The target was a bacterial DUF7793 domain-containing protein.

Target sequence: MTIDTSKWTKIGQSSNAEFYELEPHILAVVPFDGAIDDMSTARESVRIQLEHLRKSGRRAGTIVFMDQVLEQASGARSVYRDEPDPAFQVCFALVGGTTFGRAVGSVFIGLHPPRVPTKMFATLEEAVAWIRTKLEA

Starting minibinder sequence: PTFPELLEEKITEAMEILREAKREGKISYEYADMLLEIYRDLRDQVRKGEVDDPENRRKLQSVLRIYADVMREEVGIDLSVLKEV

Folding the sequences together gives this model.
């Protein structure tokens, strides 16, 4: 599945993903194909997002594309549970266009979900709509 | 049994374990239902031959391994049957 980022502003890159701003209050994480998410990459991800948001003073929801992700280590889950800052990171919207991507995404929604509201979607459009409801709340 | 048949059998066994955990209140009904729907869809993809593609096979095996680890570590539900494929 190809993700068209040509209209988005690149805000950073980690060892396993590129980071974008779709609009001032919506960020996106686009993993490289075959990405492995572990404690180190999860910390990079949270740090890149927070550095951008704190600099701008804005709150945002973040879209995370899951189809490219191959594996997630337990240390990554601990990071997403403990290290997000709800003052700036409003929610995570996981997008899996395939059943496999949605299955990977469901790990984030386990018994101990990320520190911020997190929900799984089949399409980018649904994820954006949901984030907007969380920004208005 | 062939690899797809073994995989289908193990996913079915995991779904039965999840249904019991749901009935016992070990996980919320909402989370259990989400997992069961995903597992049903994965099993349907196995039945359609999607794991003949090596990339899909690798992703499925990884997902099942992650699920087994998470459920054991965080909830105490033994889904180790998913690691047998």
């Amino acid at each position: 599945m190809t993700i068209d980022t040509s209209k988005w502003t690149k805000i950073g890159q980690s060892s396993n993903a590129e980071f974008y701003e779709l609009e001032p209050h919506i960020l996106a994480v686009v993993p490289f194909d075959g990405a492995i998410d572990d404690m180190s990459t999860a910390r990079e991800s949270v740090r890149i997002q927070l550095e951008h948001l704190r600099k701008s003073g804005r709150r945002a929801g973040t879209i995370v594309f899951m189809d490219q992700v191959l594996e997630q280590a337990s240390g990554a889950r601990s990071v997403y549970r403990d290290e997000p800052d709800p003052a700036f990171q409003v929610c995570f919207a996981l997008v899996g266009g395939t059943t496999f991507g949605r299955a990977v995404g469901s790990v984030f929604i386990g018994l101990h979900p990320p520190r911020v509201p997190t929900k799984m979607f089949a399409t980018l459009e649904e994820a954006v709509a949901w984030i907007r409801t969380k920004l208005e709340a | 049994p062939t690899f797809p048949e073994l995989l289908e059998e193990k996913i079915t066994e995991a779904m039965e374990i999840l249904r019991e955990a749901k009935r016992e209140g070990k996980i919320s009904y909402e989370y259990a239902d989400m997992l069961l729907e995903i597992y049903r869809d994965l099993r349907d993809q196995v039945r359609k031959g999607e794991v003949d593609d090596p990339e899909n096979r690798r992703k499925l095996q990884s997902v099942l391994r992650i699920y087994a680890d998470v459920m054991r570590e965080e909830v105490g539900i033994d889904l180790s049957v998913l690691k047998e494929v």

Every structure here, and every gain, loss or tie in binding, was estimated by computation rather than measured.

## Mutant 1

Following Tyr31→Phe and Ile66→Thr in the binder, the complex was predicted to be less stable than with the starting design, which remained the parent sequence. Tyr31, in helix 2, had rested on target Gly110, and Ile66, in helix 3, on target Glu71 and Val107. The mutant could not be placed reliably, so either the lost hydroxyl or the smaller, more polar threonine may have been responsible.

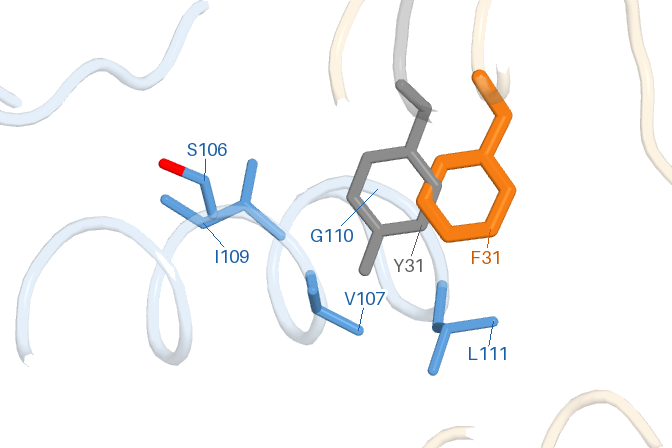
Tyr31→Phe near target Ser106, Ile109 and Gly110, with the old side chain gray, the new one orange and target residues blue. These views use one predicted model apiece and draw its polar contacts as dashes; the discussion ignores those that don't recur across predictions.

## Mutant 2

For Ser62→Ala and Glu74→Asp, the computed consequence was that binding held about level, and the parent sequence was kept. Alanine lost the serine's hydrogen bond to the backbone of target Leu70, while Asp74 lay against target His112 as glutamate had. Elsewhere, binder Tyr31 gained a hydrogen bond to the backbone of target Ser106 and binder Val70 met target Val107, perhaps offsetting the loss.

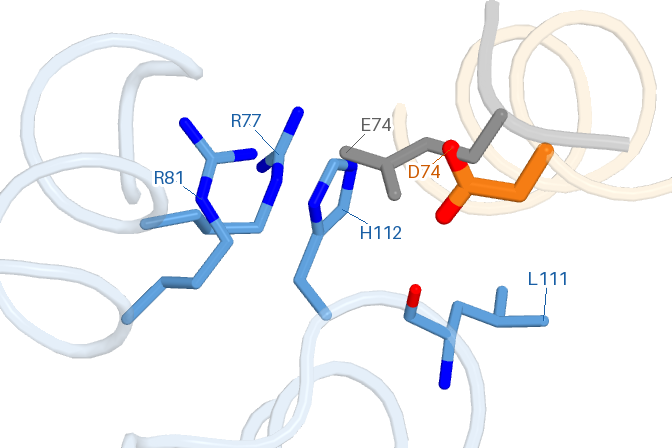
Glu74→Asp beside target Arg77, Arg81, Leu111 and His112.

## Mutant 3

Modeling suggested that Tyr31→Asp with Tyr67→Gln loosened binding relative to the parent sequence. Tyr31 had covered target Gly110, while Tyr67 had leaned on target Ala103 and hydrogen-bonded to its backbone and to target Ser106. No dependable binding mode emerged. Removing two rings and putting a charge beside the target helix were both plausible costs.

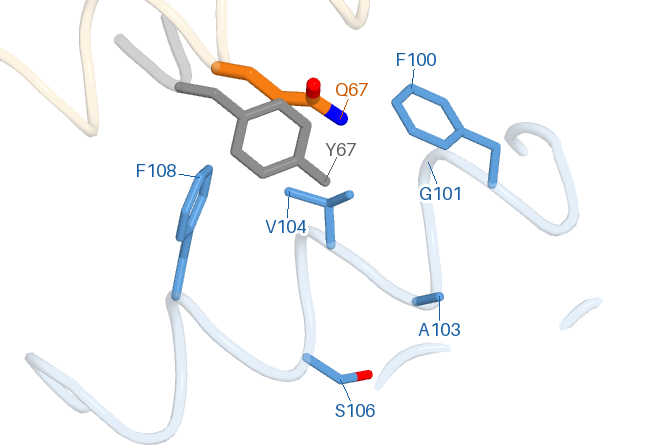
Tyr67→Gln near target Ala103, Val104 and Ser106.

## Mutant 4

The predicted interface for Ile38→Tyr, Leu60→Ala and Arg65→Val was worse than that of the parent sequence. Ile38 had sat on target Ala103 and Leu60 on target Phe100, whereas Arg65 only grazed target Glu71. Tyrosine may have crowded one nonpolar contact while alanine hollowed out another, but the mutant's position was too uncertain to tell.

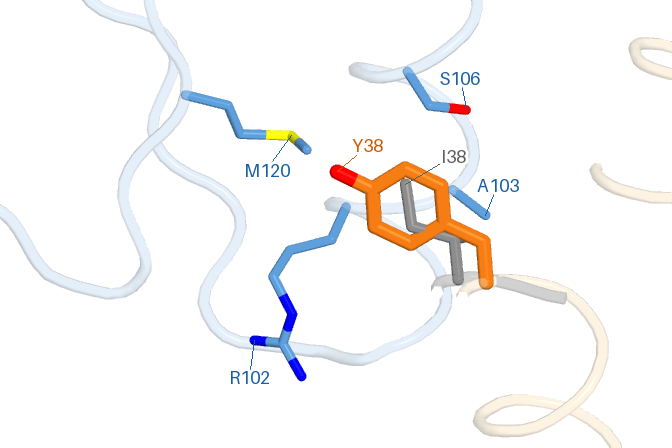
Ile38→Tyr near target Arg102, Ala103, Ser106 and Met120.

## Mutant 5

The expected affinity with Met34→Ile, Ser62→Arg and Ile66→Glu trailed that of the parent sequence. Met34 had lain across target Ser106 and Ile109, Ser62 had bonded to the backbone of target Leu70, and Ile66 had touched target Glu71 and Val107. The new contacts could not be assigned, though repulsion between the introduced glutamate and target Glu71 was one possible penalty.

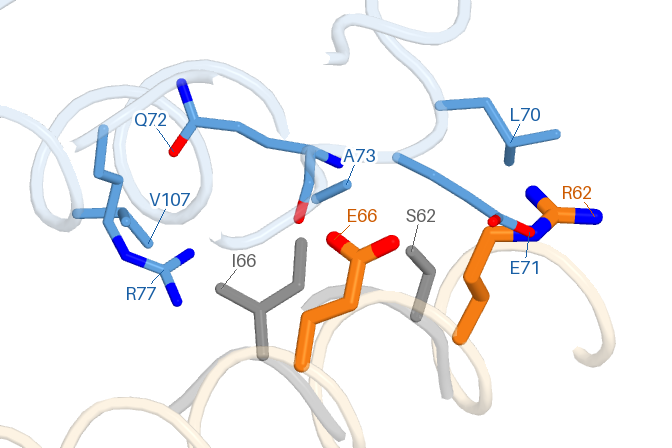
Ile66→Glu and Ser62→Arg, overlaid on the parent's pose, near target Leu70, Glu71 and Val107.

## Mutant 6

After Lys59→Tyr, Val70→Gln and Glu74→Tyr, the modeled complex was less stable than the parent's. Lys59 had hydrogen-bonded to the backbone of target Asp67 and lain along target Phe100; Val70 had met target Arg77, and Glu74 target His112. With three helix 3 contacts altered and no trustworthy structure, the loss could not be traced to one substitution.

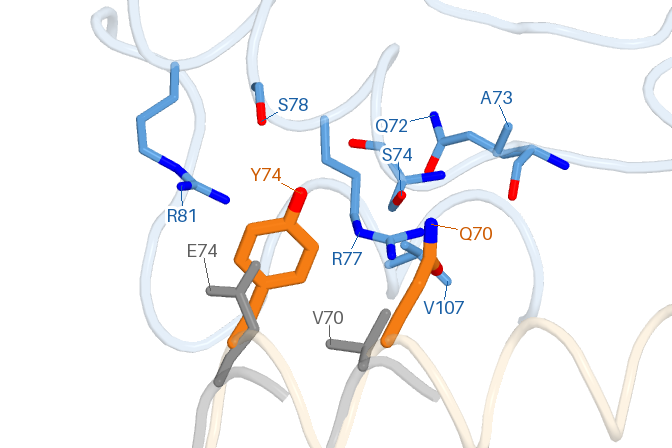
Val70→Gln and Glu74→Tyr, overlaid on the parent's pose, near target Arg77, Arg81 and Val107.

## Mutant 7

In the case of Asn56→Trp, Lys59→Phe and Ser62→Tyr, predicted binding worsened against the parent sequence. Asn56 and Lys59 had both touched target Phe100, and Lys59 and Ser62 had bonded to the target backbone at Asp67 and Leu70. The mutant found no convincing placement. Phenylalanine cannot make the lysine's hydrogen bond, and three rings may have been too bulky here.

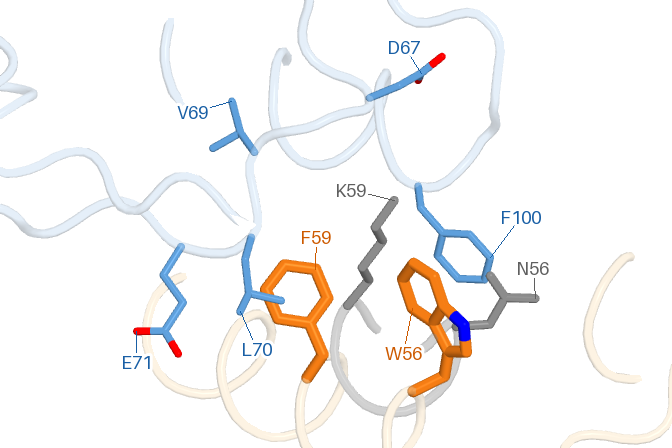
Lys59→Phe and Asn56→Trp, overlaid on the parent's pose, near target Asp67, Leu70 and Phe100.

## Mutant 8

The modeled complex suggested that Tyr67→Asn left binding about unchanged, and the parent sequence stayed. Asparagine kept the hydrogen bond to the backbone of target Ala103 but gave up the ring's packing there and the bond to target Ser106. Binder Val70 gained contact with target Val107, while binder Lys59 lost its bond to target Asp67. The ring therefore appeared dispensable.

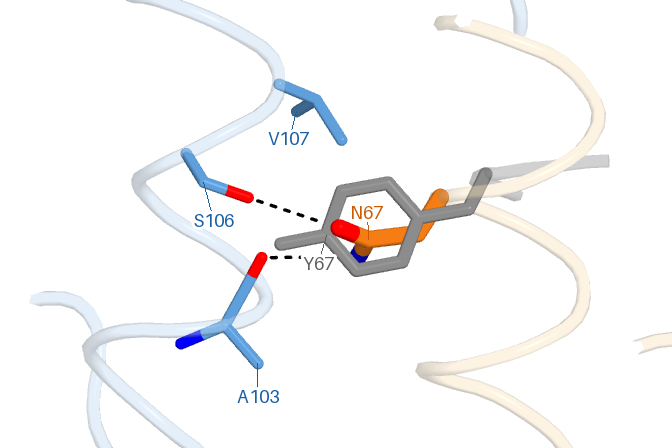
Tyr67→Asn beside target Ala103, Ser106 and Val107.

## Mutant 9

The computed interface for Glu74→Asp alone was better than that of the parent sequence, and the substitution was carried forward. Glutamate had rested on target His112; the shorter aspartate only brushed target Arg77, Leu111 and His112. The benefit may have been indirect: binder Tyr31 gained a hydrogen bond to the backbone of target Ser106 and binder Val70 reached target Val107, although binder Lys59 lost its bond to target Asp67. By comparison, Ser62→Ala had probably canceled this benefit in mutant 2.

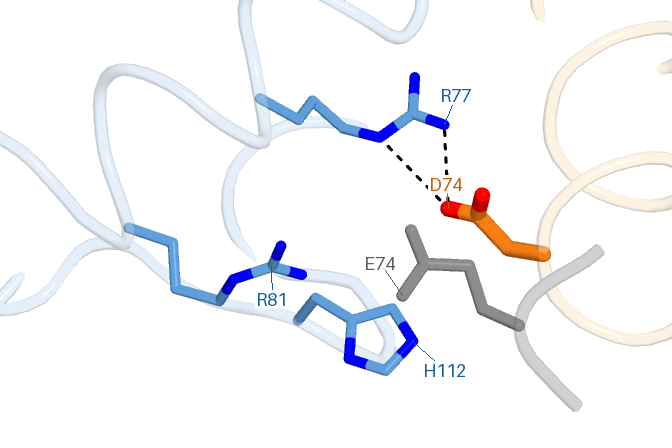
Glu74→Asp near target Arg77, Arg81 and His112.

## Mutant 10

The predicted affinity conferred by Arg58→Leu roughly equaled that of the new parent sequence, and it was not adopted. Both side chains only skimmed target Leu70, suggesting a peripheral position where charge mattered little. A new hydrogen bond between binder Gln45 and target Thr99 brought no evident advantage.

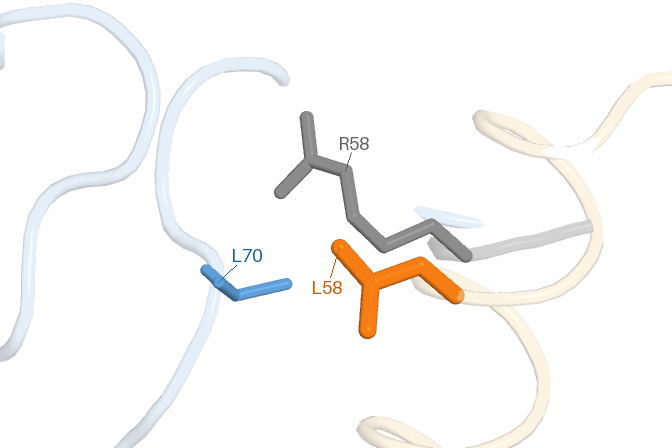
Arg58→Leu beside target Leu70.

## Mutant 11

Following Asn56→Tyr and Asp74→Glu, the complex was computed to be far less stable than the parent's. Asn56 had adjoined target Phe100, and Asp74 had lightly touched target Arg77, Leu111 and His112. No reliable arrangement was obtained. Restoring glutamate undid the earlier favorable substitution, and a ring at binder position 56 may have fitted poorly, as suspected in mutant 7.

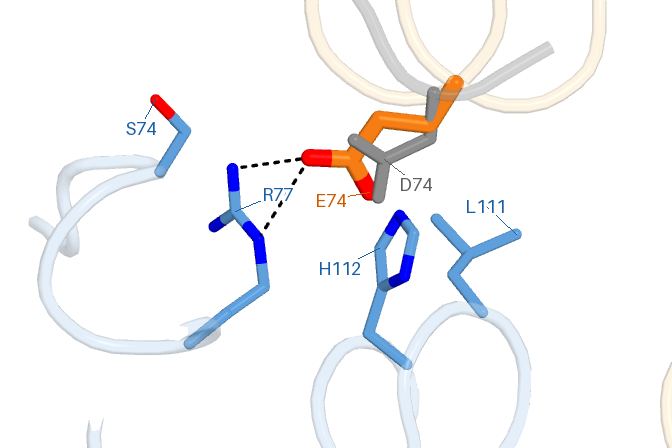
Asp74→Glu near target Ser74, Arg77, Leu111 and His112.

## Mutant 12

For Ile38→Val, Leu42→Asp and Leu60→Lys, the predicted consequence was far weaker binding than with the parent sequence. Ile38 had covered target Ala103, Leu42 target Thr99 and Phe100, and Leu60 that same phenylalanine. The mutant's contacts were unresolved, but burying charged groups against this largely nonpolar patch would probably have cost them their hydration with little in return.

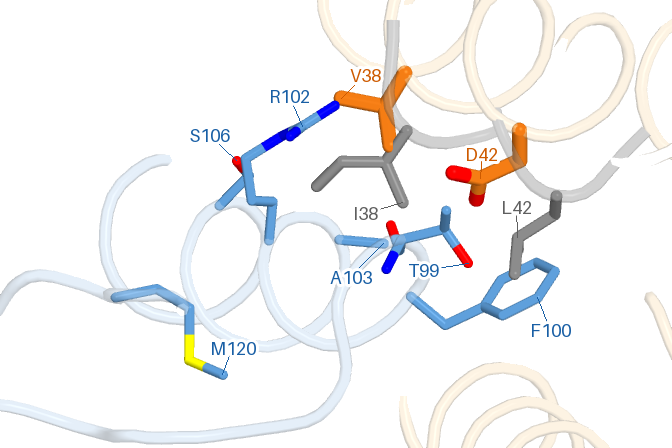
Ile38→Val and Leu42→Asp near target Thr99, Phe100 and Ala103.

## Mutant 13

Modeling indicated that Met34→Phe with Ser62→Ala greatly loosened binding versus the parent sequence. Met34 had fitted against target Ser106 and Ile109, and Ser62 had touched target Leu70 and bonded to its backbone. The mutant's placement was uncertain. Since the same alanine had done no comparable harm in mutant 2, the likelier cause was a rigid ring replacing flexible methionine.

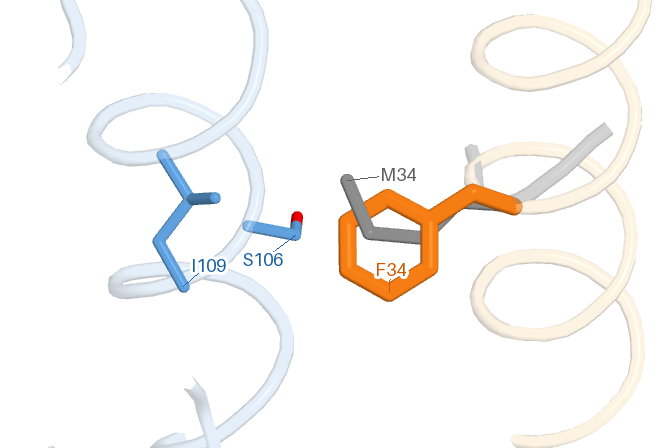
Met34→Phe beside target Ser106 and Ile109.

## Mutant 14

The modeled interface for Thr12→Glu, Ile38→Val and Asp74→Glu was worse than that of the parent sequence. Binder position 12, in helix 1, had no persistent target contact in either form. Val38 still met target Ala103, and Glu74 formed a salt bridge with target Arg77. However, binder Tyr31 lost its bond to the backbone of target Ser106 and binder Met34 left target Ile109, losses that may have outweighed the new charge pair.

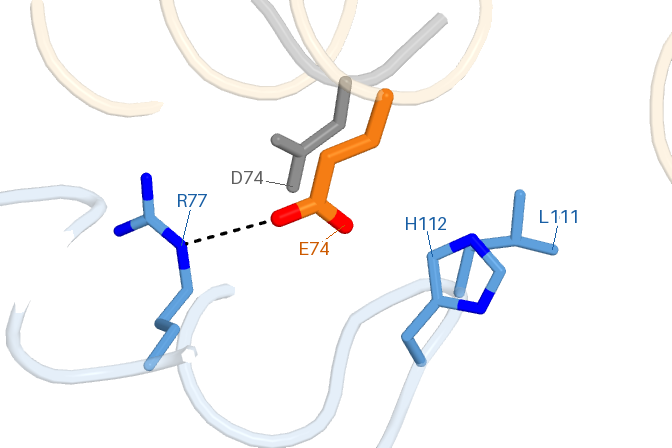
Asp74→Glu beside target Arg77, Leu111 and His112.

## Mutant 15

The predicted affinity conferred by Lys59→Arg and Val70→Phe far exceeded that of the parent sequence, and both were carried forward. Arg59 stayed against target Phe100 and recovered the hydrogen bond to the backbone of target Asp67. Phe70 kept valine's contacts with target Arg77 and Val107 and extended to target Gly110 and Leu111, probably covering surface that valine could not reach. Binder Ile38 also gained contact with target Arg102, and binder Val63 with target Phe100. Neither substitution was tested alone, so the gain belonged to the pair.

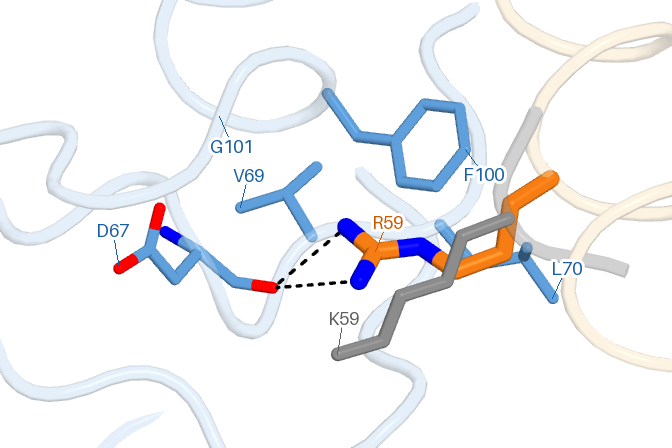
Lys59→Arg near target Asp67, Leu70 and Phe100.

## Mutant 16

After Ile38→Asp and Arg58→Trp, the complex was predicted to be far less stable than the new parent's. Ile38 had nestled against target Arg102 and Ala103, while Arg58 scarcely reached target Leu70. No credible bound structure resulted. Replacing a nonpolar contact with a short acid seemed the likelier problem, as binder position 58 had tolerated leucine, though tryptophan's bulk could not be excluded.

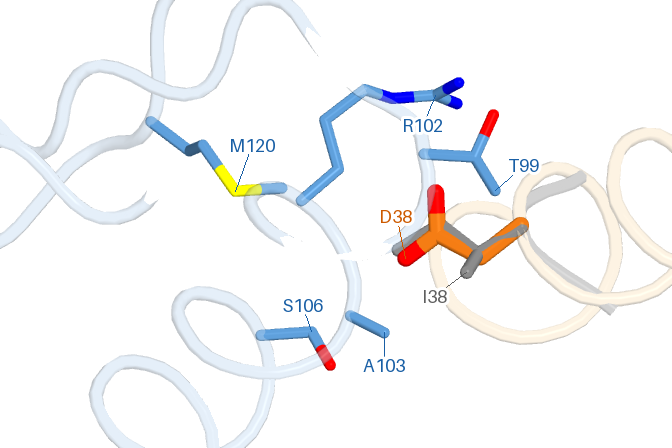
Ile38→Asp, overlaid on the parent's pose, near target Arg102, Ala103 and Ser106.

## Mutant 17

With Tyr67→Asn, Asp74→Glu and Val75→Tyr, computed binding improved on the parent sequence, and all three were kept. Asn67 lost the ring's packing against target Ala103 and Val107 but retained hydrogen bonds to the target's Ala103 backbone and Ser106. Where Asp74 had formed a salt bridge with target Arg77, the longer Glu74 paired with target Arg81 and bonded to the backbone of target His112.

Val75 had made no lasting contact, whereas Tyr75 lay against target Gly110 and His112, hydrogen-bonding to the glycine's backbone and to the histidine. Binder Tyr31 also settled against target Ser106. The tyrosine's added reach was a plausible contributor, but no mutant isolated it.

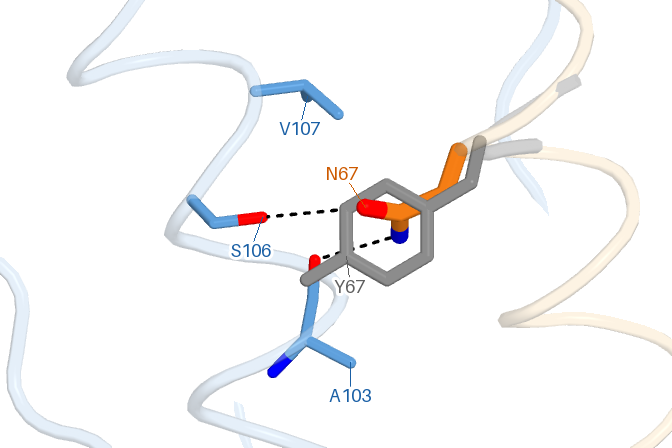
Tyr67→Asn near target Ala103, Ser106 and Val107.

## Final design

Mutant 17 was the best overall, with a confidently modeled interface and far better predicted binding than the start. It carried Lys59→Arg, Tyr67→Asn, Val70→Phe and Val75→Tyr, and binder position 74 had returned to glutamate.

Final sequence: PTFPELLEEKITEAMEILREAKREGKISYEYADMLLEIYRDLRDQVRKGEVDDPENRRRLQSVLRINADFMREEYGIDLSVLKEV

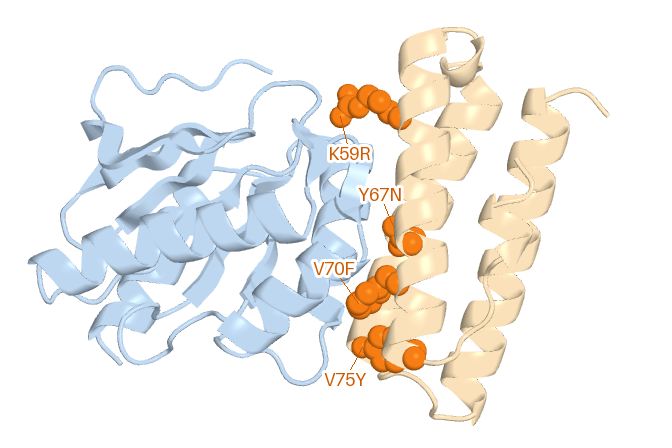
The final complex, with the target pale blue, the binder pale orange and side chains that differ from the start as orange spheres.

## What the predictions favored

The predictions favored two binder helices covering the target from Thr99 to His112. Nonpolar side chains at binder positions 38, 42, 60 and 63 enclosed target Phe100 and Ala103, while binder Tyr31 and flexible Met34 lay over target Ser106 and Ile109. The best combination added aromatic rings at binder positions 70 and 75, toward target Gly110, Leu111 and His112.

Around this packing, the models favored hydrogen bonds to the target backbone from binder Tyr31, Arg59, Ser62, Tyr75 and either asparagine or tyrosine at 67. Binder Asp41, Glu73 and Glu74 paired with target Arg102, Arg77 and Arg81, respectively, although the preferred acid at 74 appeared to depend on its neighbors.

Judging from combined substitutions, the predictions argued against charges at binder positions 31, 38, 42, 60 and 66, aromatic rings at 34 and 56, and giving up the serine at 62.